Scientist: The surface this nanobody covers is a mostly helical face of a DUF892 family protein from Chitinophagaceae, where nonpolar side chains lie among charged ones. Both chains are numbered sequentially, so the nanobody positions follow no antibody scheme.

The target is: MTEEDARFYRLAALLNEAILHDFESVVRLLYRVDVPEKKVRAALAENNADAGTVLARLLLEREREKAASRARYRMPDEDIPEDERW

The starting nanobody is: QVQLQESGGGLVQAGGSLRLSCAASGRISDFFAIGWYRQAPGKERELVATILIERNAVYADSVRGRFTIARDNAKNTVYLQMNSLNPEDTAVYYCNAGPSFSRPTGSNNYWGQGTQVTVSS

Backbone model:
């Protein structure tokens, strides 16, 4: 089991628990991480996995997308695009 | 603003079944979740079952296998089929919708007035 696999399972378990006990926090997290509603709707509509697992996958995919975008724009160490910093 | 109207509660013998309905004035497909909570006297309100988006159902452990949640977008209604009822299922059952994932935060969590379910032993 890789470290990324362990992180995934921990996140999925936390999300499943939060869906039951603090659902608004789950929605706020998806909004903060900028997971598009369209992707959330499609994944939950098409998947038989539990909701925490589905949402964890979306969150980690979004993080990987952001990291890949940042790595592609990484130039000599003083040139970071302003739009990616806010 | 969305209004939710529950129906289908009542008195039933242990082992029996009831079907609750929740009719919404707004489109239920606009909400991230729509489902049911319950509150027994002296206890905290607890989640019973909810549908995330189209069909991803989440159930409390205490009702899994006995209760089934379903939605009918054409009738703008969510149903809770309750089978193998026992006295510990006695509670006021509340319909809940929200929040809208694509809308600004705020009071995006809507509740019905509740319907009483009483299961006699």
């Amino acid at each position: 089991m890789t470290e990324e696999d362990a992180r995934f399972y921990r996140l999925a378990a936390l999300l499943n628990e939060a869906i039951l006990h603090d659902f608004e926090s789950v929605v706020r997290l998806l909004y903060r991480v900028d997971v598009p509603e369209k992707k959330v709707r499609a994944a939950l509509a098409e998947n038989n996995a539990d909701a925490g697992t589905v949402l964890a996958r979306l969150l980690l995919e979004r993080e990987r997308e952001k990291a890949a975008s940042r790595a592609r724009y990484r130039m000599p160490d003083e040139d970071i695009p302003e739009d990616e910093r806010w | 603003q969305v209004q939710l109207q529950e129906s289908g509660g009542g008195l039933v013998q242990a082992g029996g079944s009831l079907r609750l309905s929740c009719a919404a004035s707004g489109r239920i497909s606009d909400f991230f979740a729509i489902g049911w909570y319950r509150q027994a006297p002296g206890k905290e309100r607890e989640l019973v079952a909810t549908i995330l988006i189209e069909r991803n159902a989440v159930y409390a452990d205490s009702v899994r296998g006995r209760f089934t949640i379903a939605r009918d977008n054409a009738k703008n209604t969510v149903y809770l089929q309750m089978n193998s009822l026992n006295p510990e299922d006695t509670a006021v059952y509340y319909c809940n919708a929200g929040p809208s994932f694509s809308r600004p935060t705020g009071s995006n969590n809507y509740w019905g007035q509740g319907t009483q379910v009483t299961v006699s032993s």

Colleague: The structures and outcomes we discuss come from a computer model, so they are plausible but unmeasured. Each design is compared with the incumbent, the best one so far. Mutations are always in the nanobody.

Scientist: Take E54P, in CDR2. Does predicted binding go up, down or stay flat?

Colleague: Up, by a lot, making this the incumbent. Glutamate has no steady partner, whereas proline rests against the target's R41, L44 and A45. Its ring probably suits that nonpolar patch and stiffens the loop. The binder's I53 gives up R41 and L44, but L52 reaches L44, and the backbones of F101 and S102 hydrogen-bond to the target's Y31.

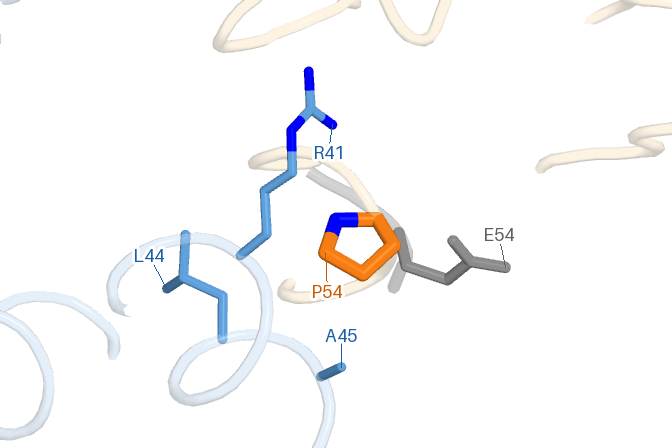
E54P beside target R41, L44 and A45, with the old side chain gray, the new one orange and target residues blue. Here and below, any dashes link polar atoms that lie close in one sampled model; the text counts only contacts that most of the models share.

Scientist: Tell me if R55G, next door, compromises binding.

Colleague: Yes, severely, in the prediction. Arginine lies against the target's A45 and hydrogen-bonds to its backbone. With glycine, the model cannot place the binder reliably, so I can only infer that an anchor is lost.

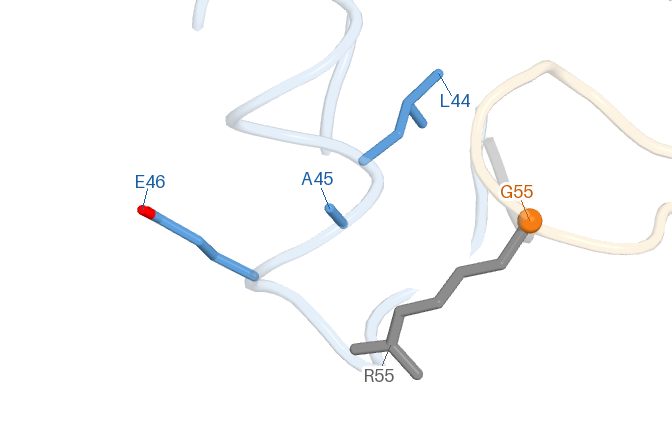
R55G with target L44, A45 and E46.

Scientist: Might S107G, in CDR3, be expected to bind more poorly?

Colleague: No, it should bind similarly. Neither residue has a lasting contact with the target. The binder's S102 loses its backbone hydrogen bond to target Y31, at no evident cost.

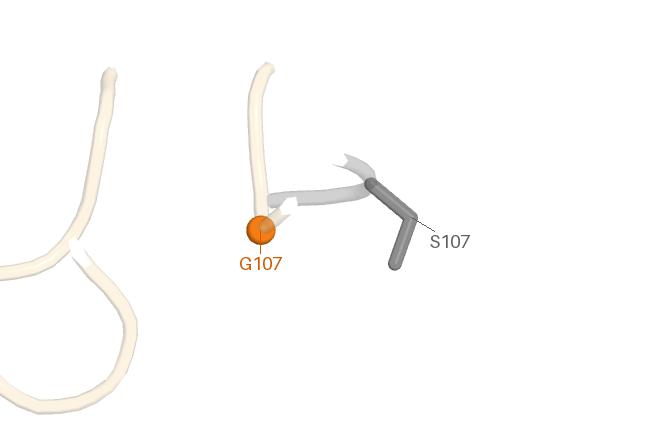
S107G, with no target residue near enough to draw.

Scientist: Which way does V58I, in CDR2, move predicted binding?

Colleague: Sharply down. Valine touches the target's I19. Isoleucine touches L20 as well, but the binder's N56 leaves target A51. The extra carbon may push CDR2 out of position, so an added contact need not help.

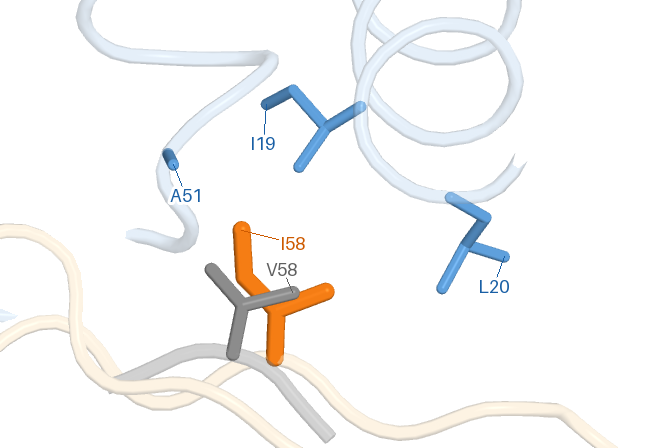
V58I with target I19, L20 and A51.

Scientist: Does G98Y, in CDR3, compromise binding?

Colleague: It doesn't; it is predicted to strengthen it, and joins P54 in the incumbent. Glycine only grazes the target's F23. Tyrosine lays its ring against F23 and V27 and hydrogen-bonds to E24, apparently filling vacant space with matching chemistry. Around it, the binder's F32 loses V27 and L30 while F101 gains V27. The backbone hydrogen bond to target R41 passes from S29 to D30, and I53 regains R41.

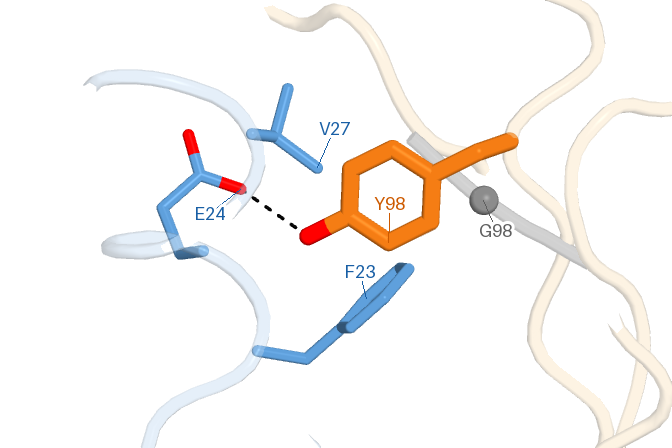
G98Y with target F23, E24 and V27.

Scientist: Would you expect poorer binding from F32L, in CDR1?

Colleague: Yes, poorer binding is expected. Phenylalanine sits against the target's F23 and V40, while leucine merely brushes F23, V27 and R41. It is still hydrophobic, but seems too small to fill the space.

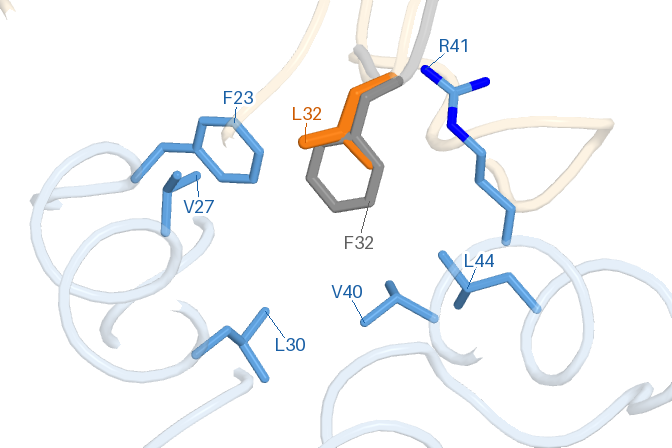
F32L with target F23, V27, L30, V40, R41 and L44.

Scientist: Up, down or flat for L52G, in CDR2?

Colleague: Far down, the model says. Leucine leans on the target's F23, and glycine holds on to nothing. Removing the side chain probably leaves a gap beside that ring and may loosen the loop.

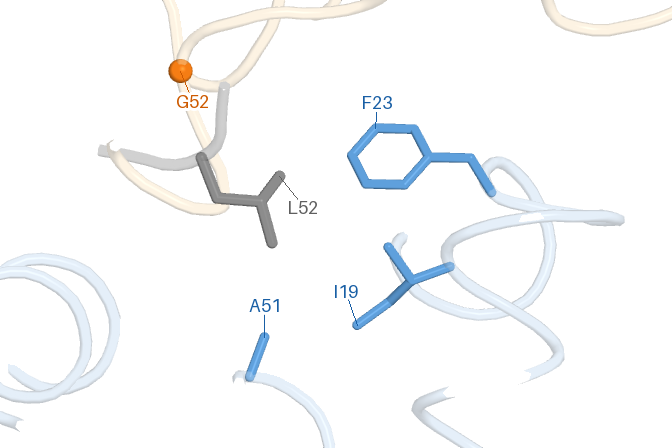
L52G with target I19, F23 and A51.

Scientist: Tell me whether S102M, in CDR3, harms binding.

Colleague: No, predicted binding is intact. Serine skims the target's Y31, while methionine makes a backbone hydrogen bond to E37. That bond doesn't use the longer side chain, and the incumbent stays.

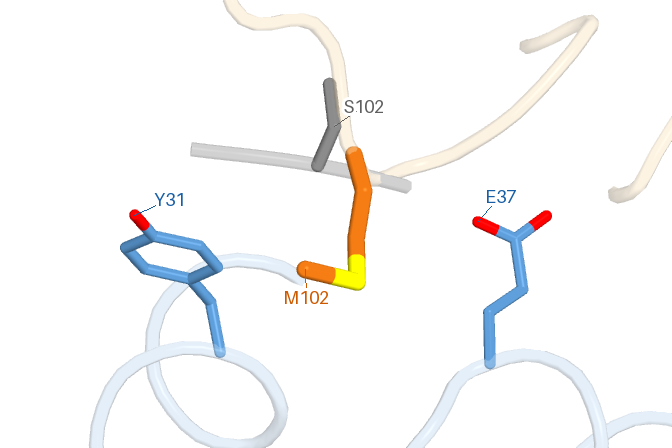
S102M with target Y31 and E37.

Scientist: Might its neighbor's mutation, F101M, weaken binding?

Colleague: No, binding should be similar. Methionine keeps phenylalanine's contacts with the target's L30, E37 and V40, and the backbone hydrogen bond to E37. It loses V27, while the binder's N109 gains a hydrogen bond to E24. An aromatic ring seems unnecessary here.

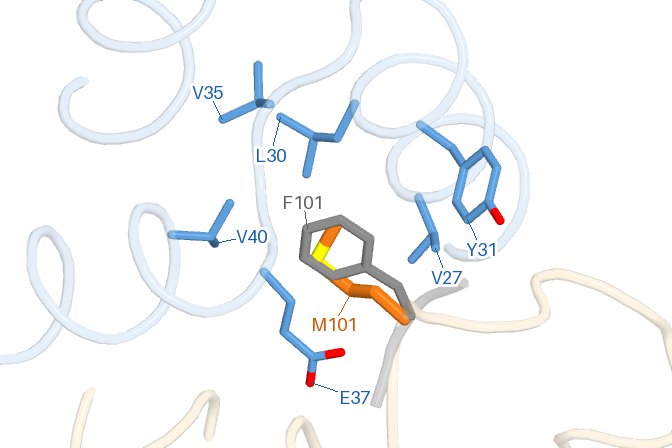
F101M with target V27, L30, Y31, V35, E37 and V40.

Scientist: How does S102T affect predicted binding?

Colleague: It stays flat. Threonine rests against the target's E37, where serine only skims Y31. With methionine also neutral, this position looks tolerant of both size and polarity.

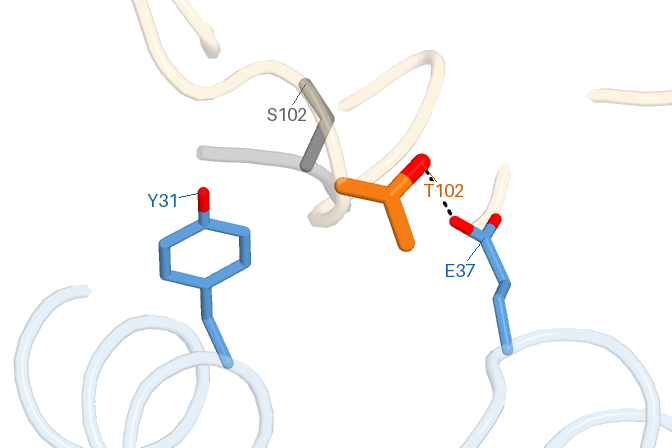
S102T with target Y31 and E37.

Scientist: Is binding compromised by N109H, further along CDR3?

Colleague: No, it holds in the prediction. Asparagine sits just within reach of the target's E24, and histidine makes fuller contact. Simply resting against a charged side chain seems to add little.

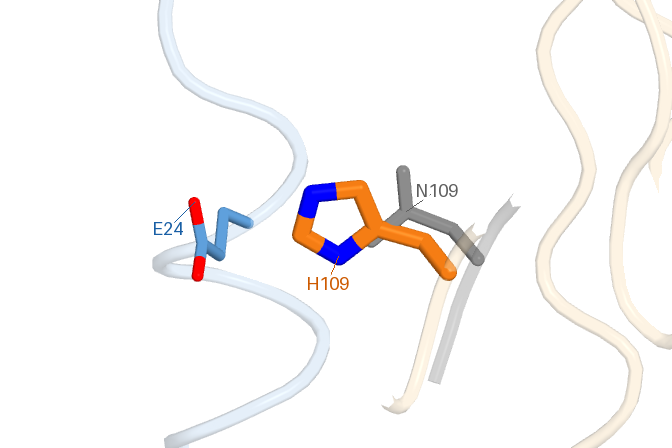
N109H with target E24.

Scientist: Might F32W, back in CDR1, be expected to bind more poorly?

Colleague: Yes, far more poorly. Tryptophan keeps the target's F23 and V40 and adds V27 and L30, but the binder's F101 loses V40. The larger ring may crowd CDR3. Since leucine also falls short, the space appears sized for phenylalanine.

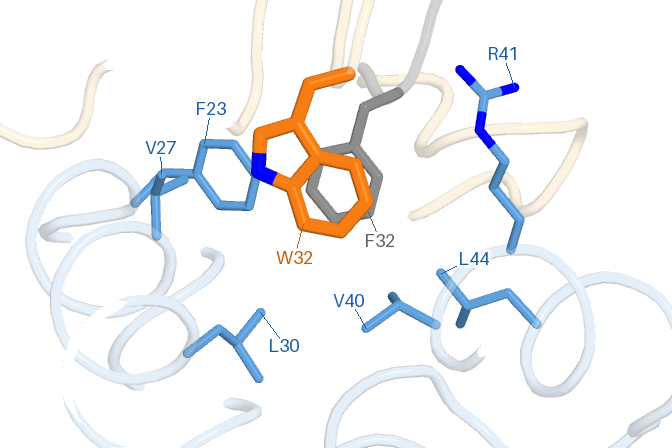
F32W with target F23, V27, L30, V40, R41 and L44.

Scientist: Does Y98F send predicted binding up, down or nowhere?

Colleague: Down. The ring still meets the target's F23 and V27, but without the hydroxyl its hydrogen bond to E24 is gone. The binder's N109 bonds to E24 instead, without making up the loss. This suggests that tyrosine's polar tip matters in its own right.

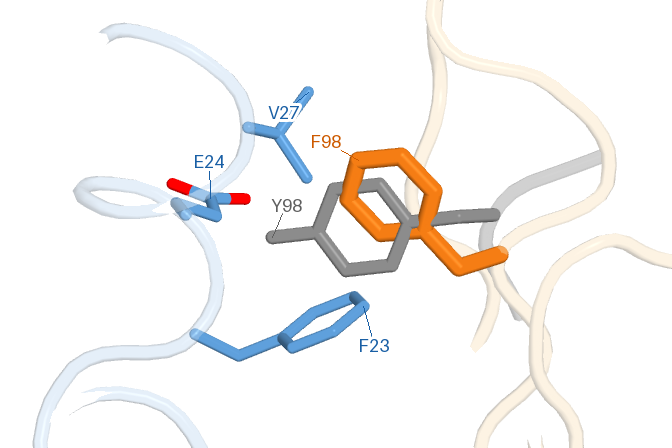
Y98F with target F23, E24 and V27.

Scientist: Tell me if A33V, in CDR1, compromises binding.

Colleague: Yes, the predicted loss is large. Both residues touch the target's F23, but with valine the binder's L52 shifts from F23 to L44, and I53 loses R41. There is probably too little room for a branched side chain without displacing CDR2.

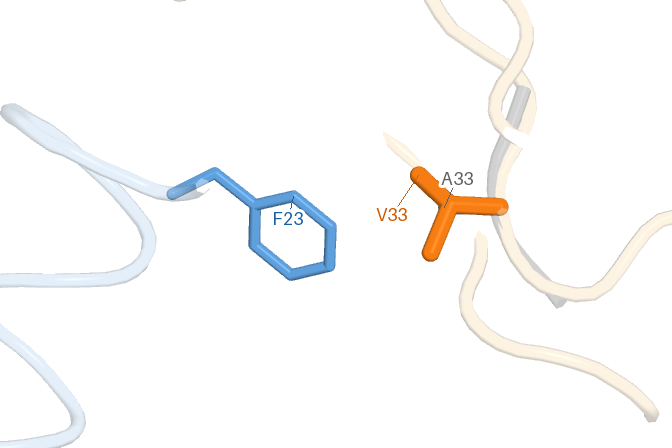
A33V with target F23.

Scientist: Should Y59F, in CDR2, bind less well?

Colleague: No, about the same is expected. Either ring has only a glancing contact with the target's L20, so this hydroxyl seems dispensable. The binder's N56 gains contact with target A51, to no clear benefit.

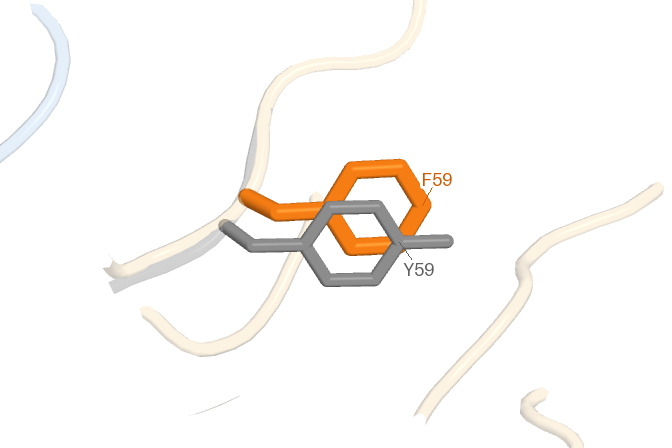
Y59F, with no target residue near enough to draw.

Scientist: And R103K, in CDR3: up, down or flat?

Colleague: Flat, as modelled. Both side chains are long and positively charged, and both just graze the target's Y31, so little changes.

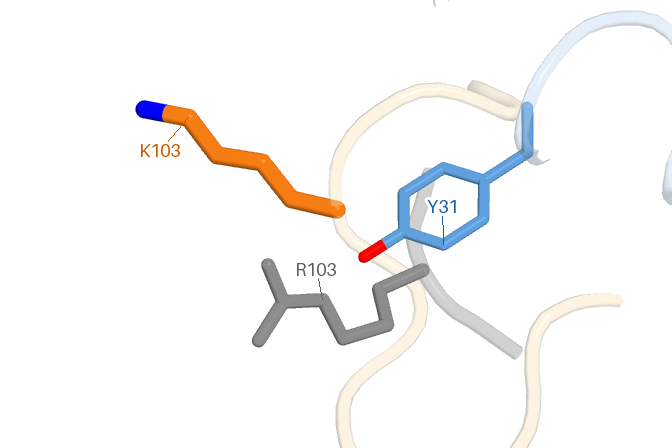
R103K with target Y31.

Scientist: Does N108G, in the same loop, hurt binding?

Colleague: Yes, it is predicted to. Asparagine lightly touches the target's E24 and V27, and glycine has no stable contact, though the binder's N56 gains a hydrogen bond to the backbone of target A49. Such faint contacts hardly explain the drop. Glycine may make CDR3 too flexible.

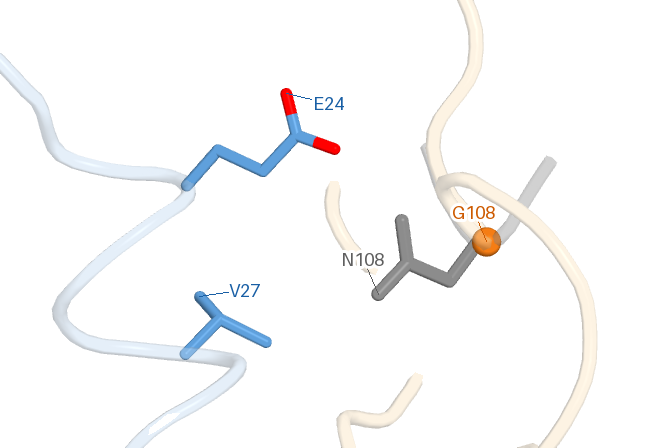
N108G with target E24 and V27.

Scientist: Might F101I be expected to bind more poorly?

Colleague: No, it should bind better, and it becomes the incumbent. Isoleucine gives up the target's L30 but keeps V27, E37, V40 and the backbone hydrogen bond to E37. Elsewhere, the binder's F32 reaches L44, P104 reaches V27, and N56 hydrogen-bonds to the backbone of A49. Since flexible methionine is only neutral, the compact, branched shape may be what lets the loops settle.

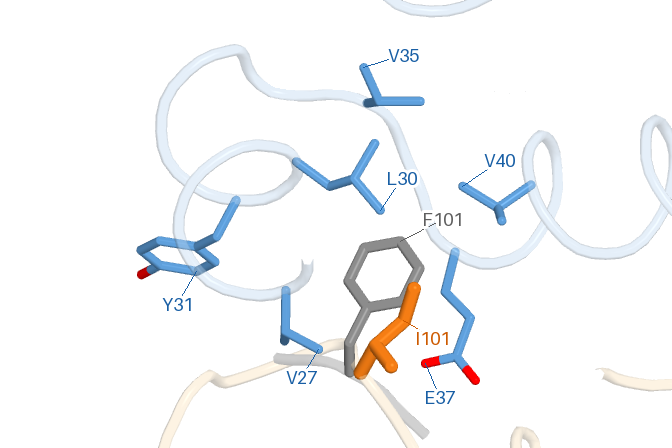
F101I with target V27, L30, Y31, V35, E37 and V40.

Scientist: What does F31L, in CDR1, do to predicted binding?

Colleague: It leaves it flat, so the incumbent stands. Both side chains only brush the target's R41. The hydrogen bond to target E24 passes from the binder's N109 to Y98, with no apparent net effect.

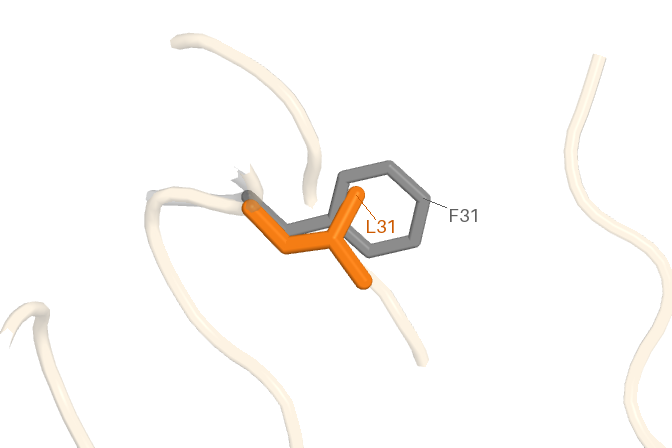
F31L, with no target residue near enough to draw.

Scientist: Which design comes out best overall?

Colleague: The one carrying E54P, G98Y and F101I. It is predicted to bind far better than the start, with a confidently modelled interface.

Its sequence is: QVQLQESGGGLVQAGGSLRLSCAASGRISDFFAIGWYRQAPGKERELVATILIPRNAVYADSVRGRFTIARDNAKNTVYLQMNSLNPEDTAVYYCNAYPSISRPTGSNNYWGQGTQVTVSS

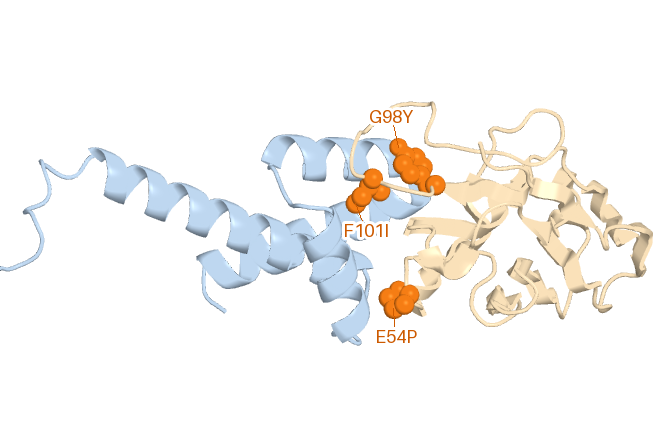
The final complex, with the target pale blue, the binder pale orange and side chains that differ from the start as orange spheres.

Scientist: So what does this target want from a binder?

Colleague: The predictions favor closely fitted nonpolar side chains over the target's F23, V27, V40 and L44. In the binder, that means phenylalanine at 32, leucine at 52, isoleucine at 101, and proline at 54 against L44 and A45. Alanine at 33 and valine at 58 do best left small.

They also favor polar partners around that patch. The binder's R55 and N56 hydrogen-bond to the target backbone at A45 and A49, the backbones of D30 and P99 to R41, and residues 100 to 102 to E37. Position 98 prefers tyrosine, with a ring for F23 and V27 and a hydroxyl near E24, although in the final model N109 makes that hydrogen bond.

The changes to avoid, by these predictions, are extra bulk at 32, 33 or 58, a smaller side chain at 32, phenylalanine at 98, and glycine at 52, 55 or 108. Positions 31, 59, 102, 103, 107 and 109 accept the mutations tried but gain nothing from them. The model rewards side chains that fit without displacing their neighbors.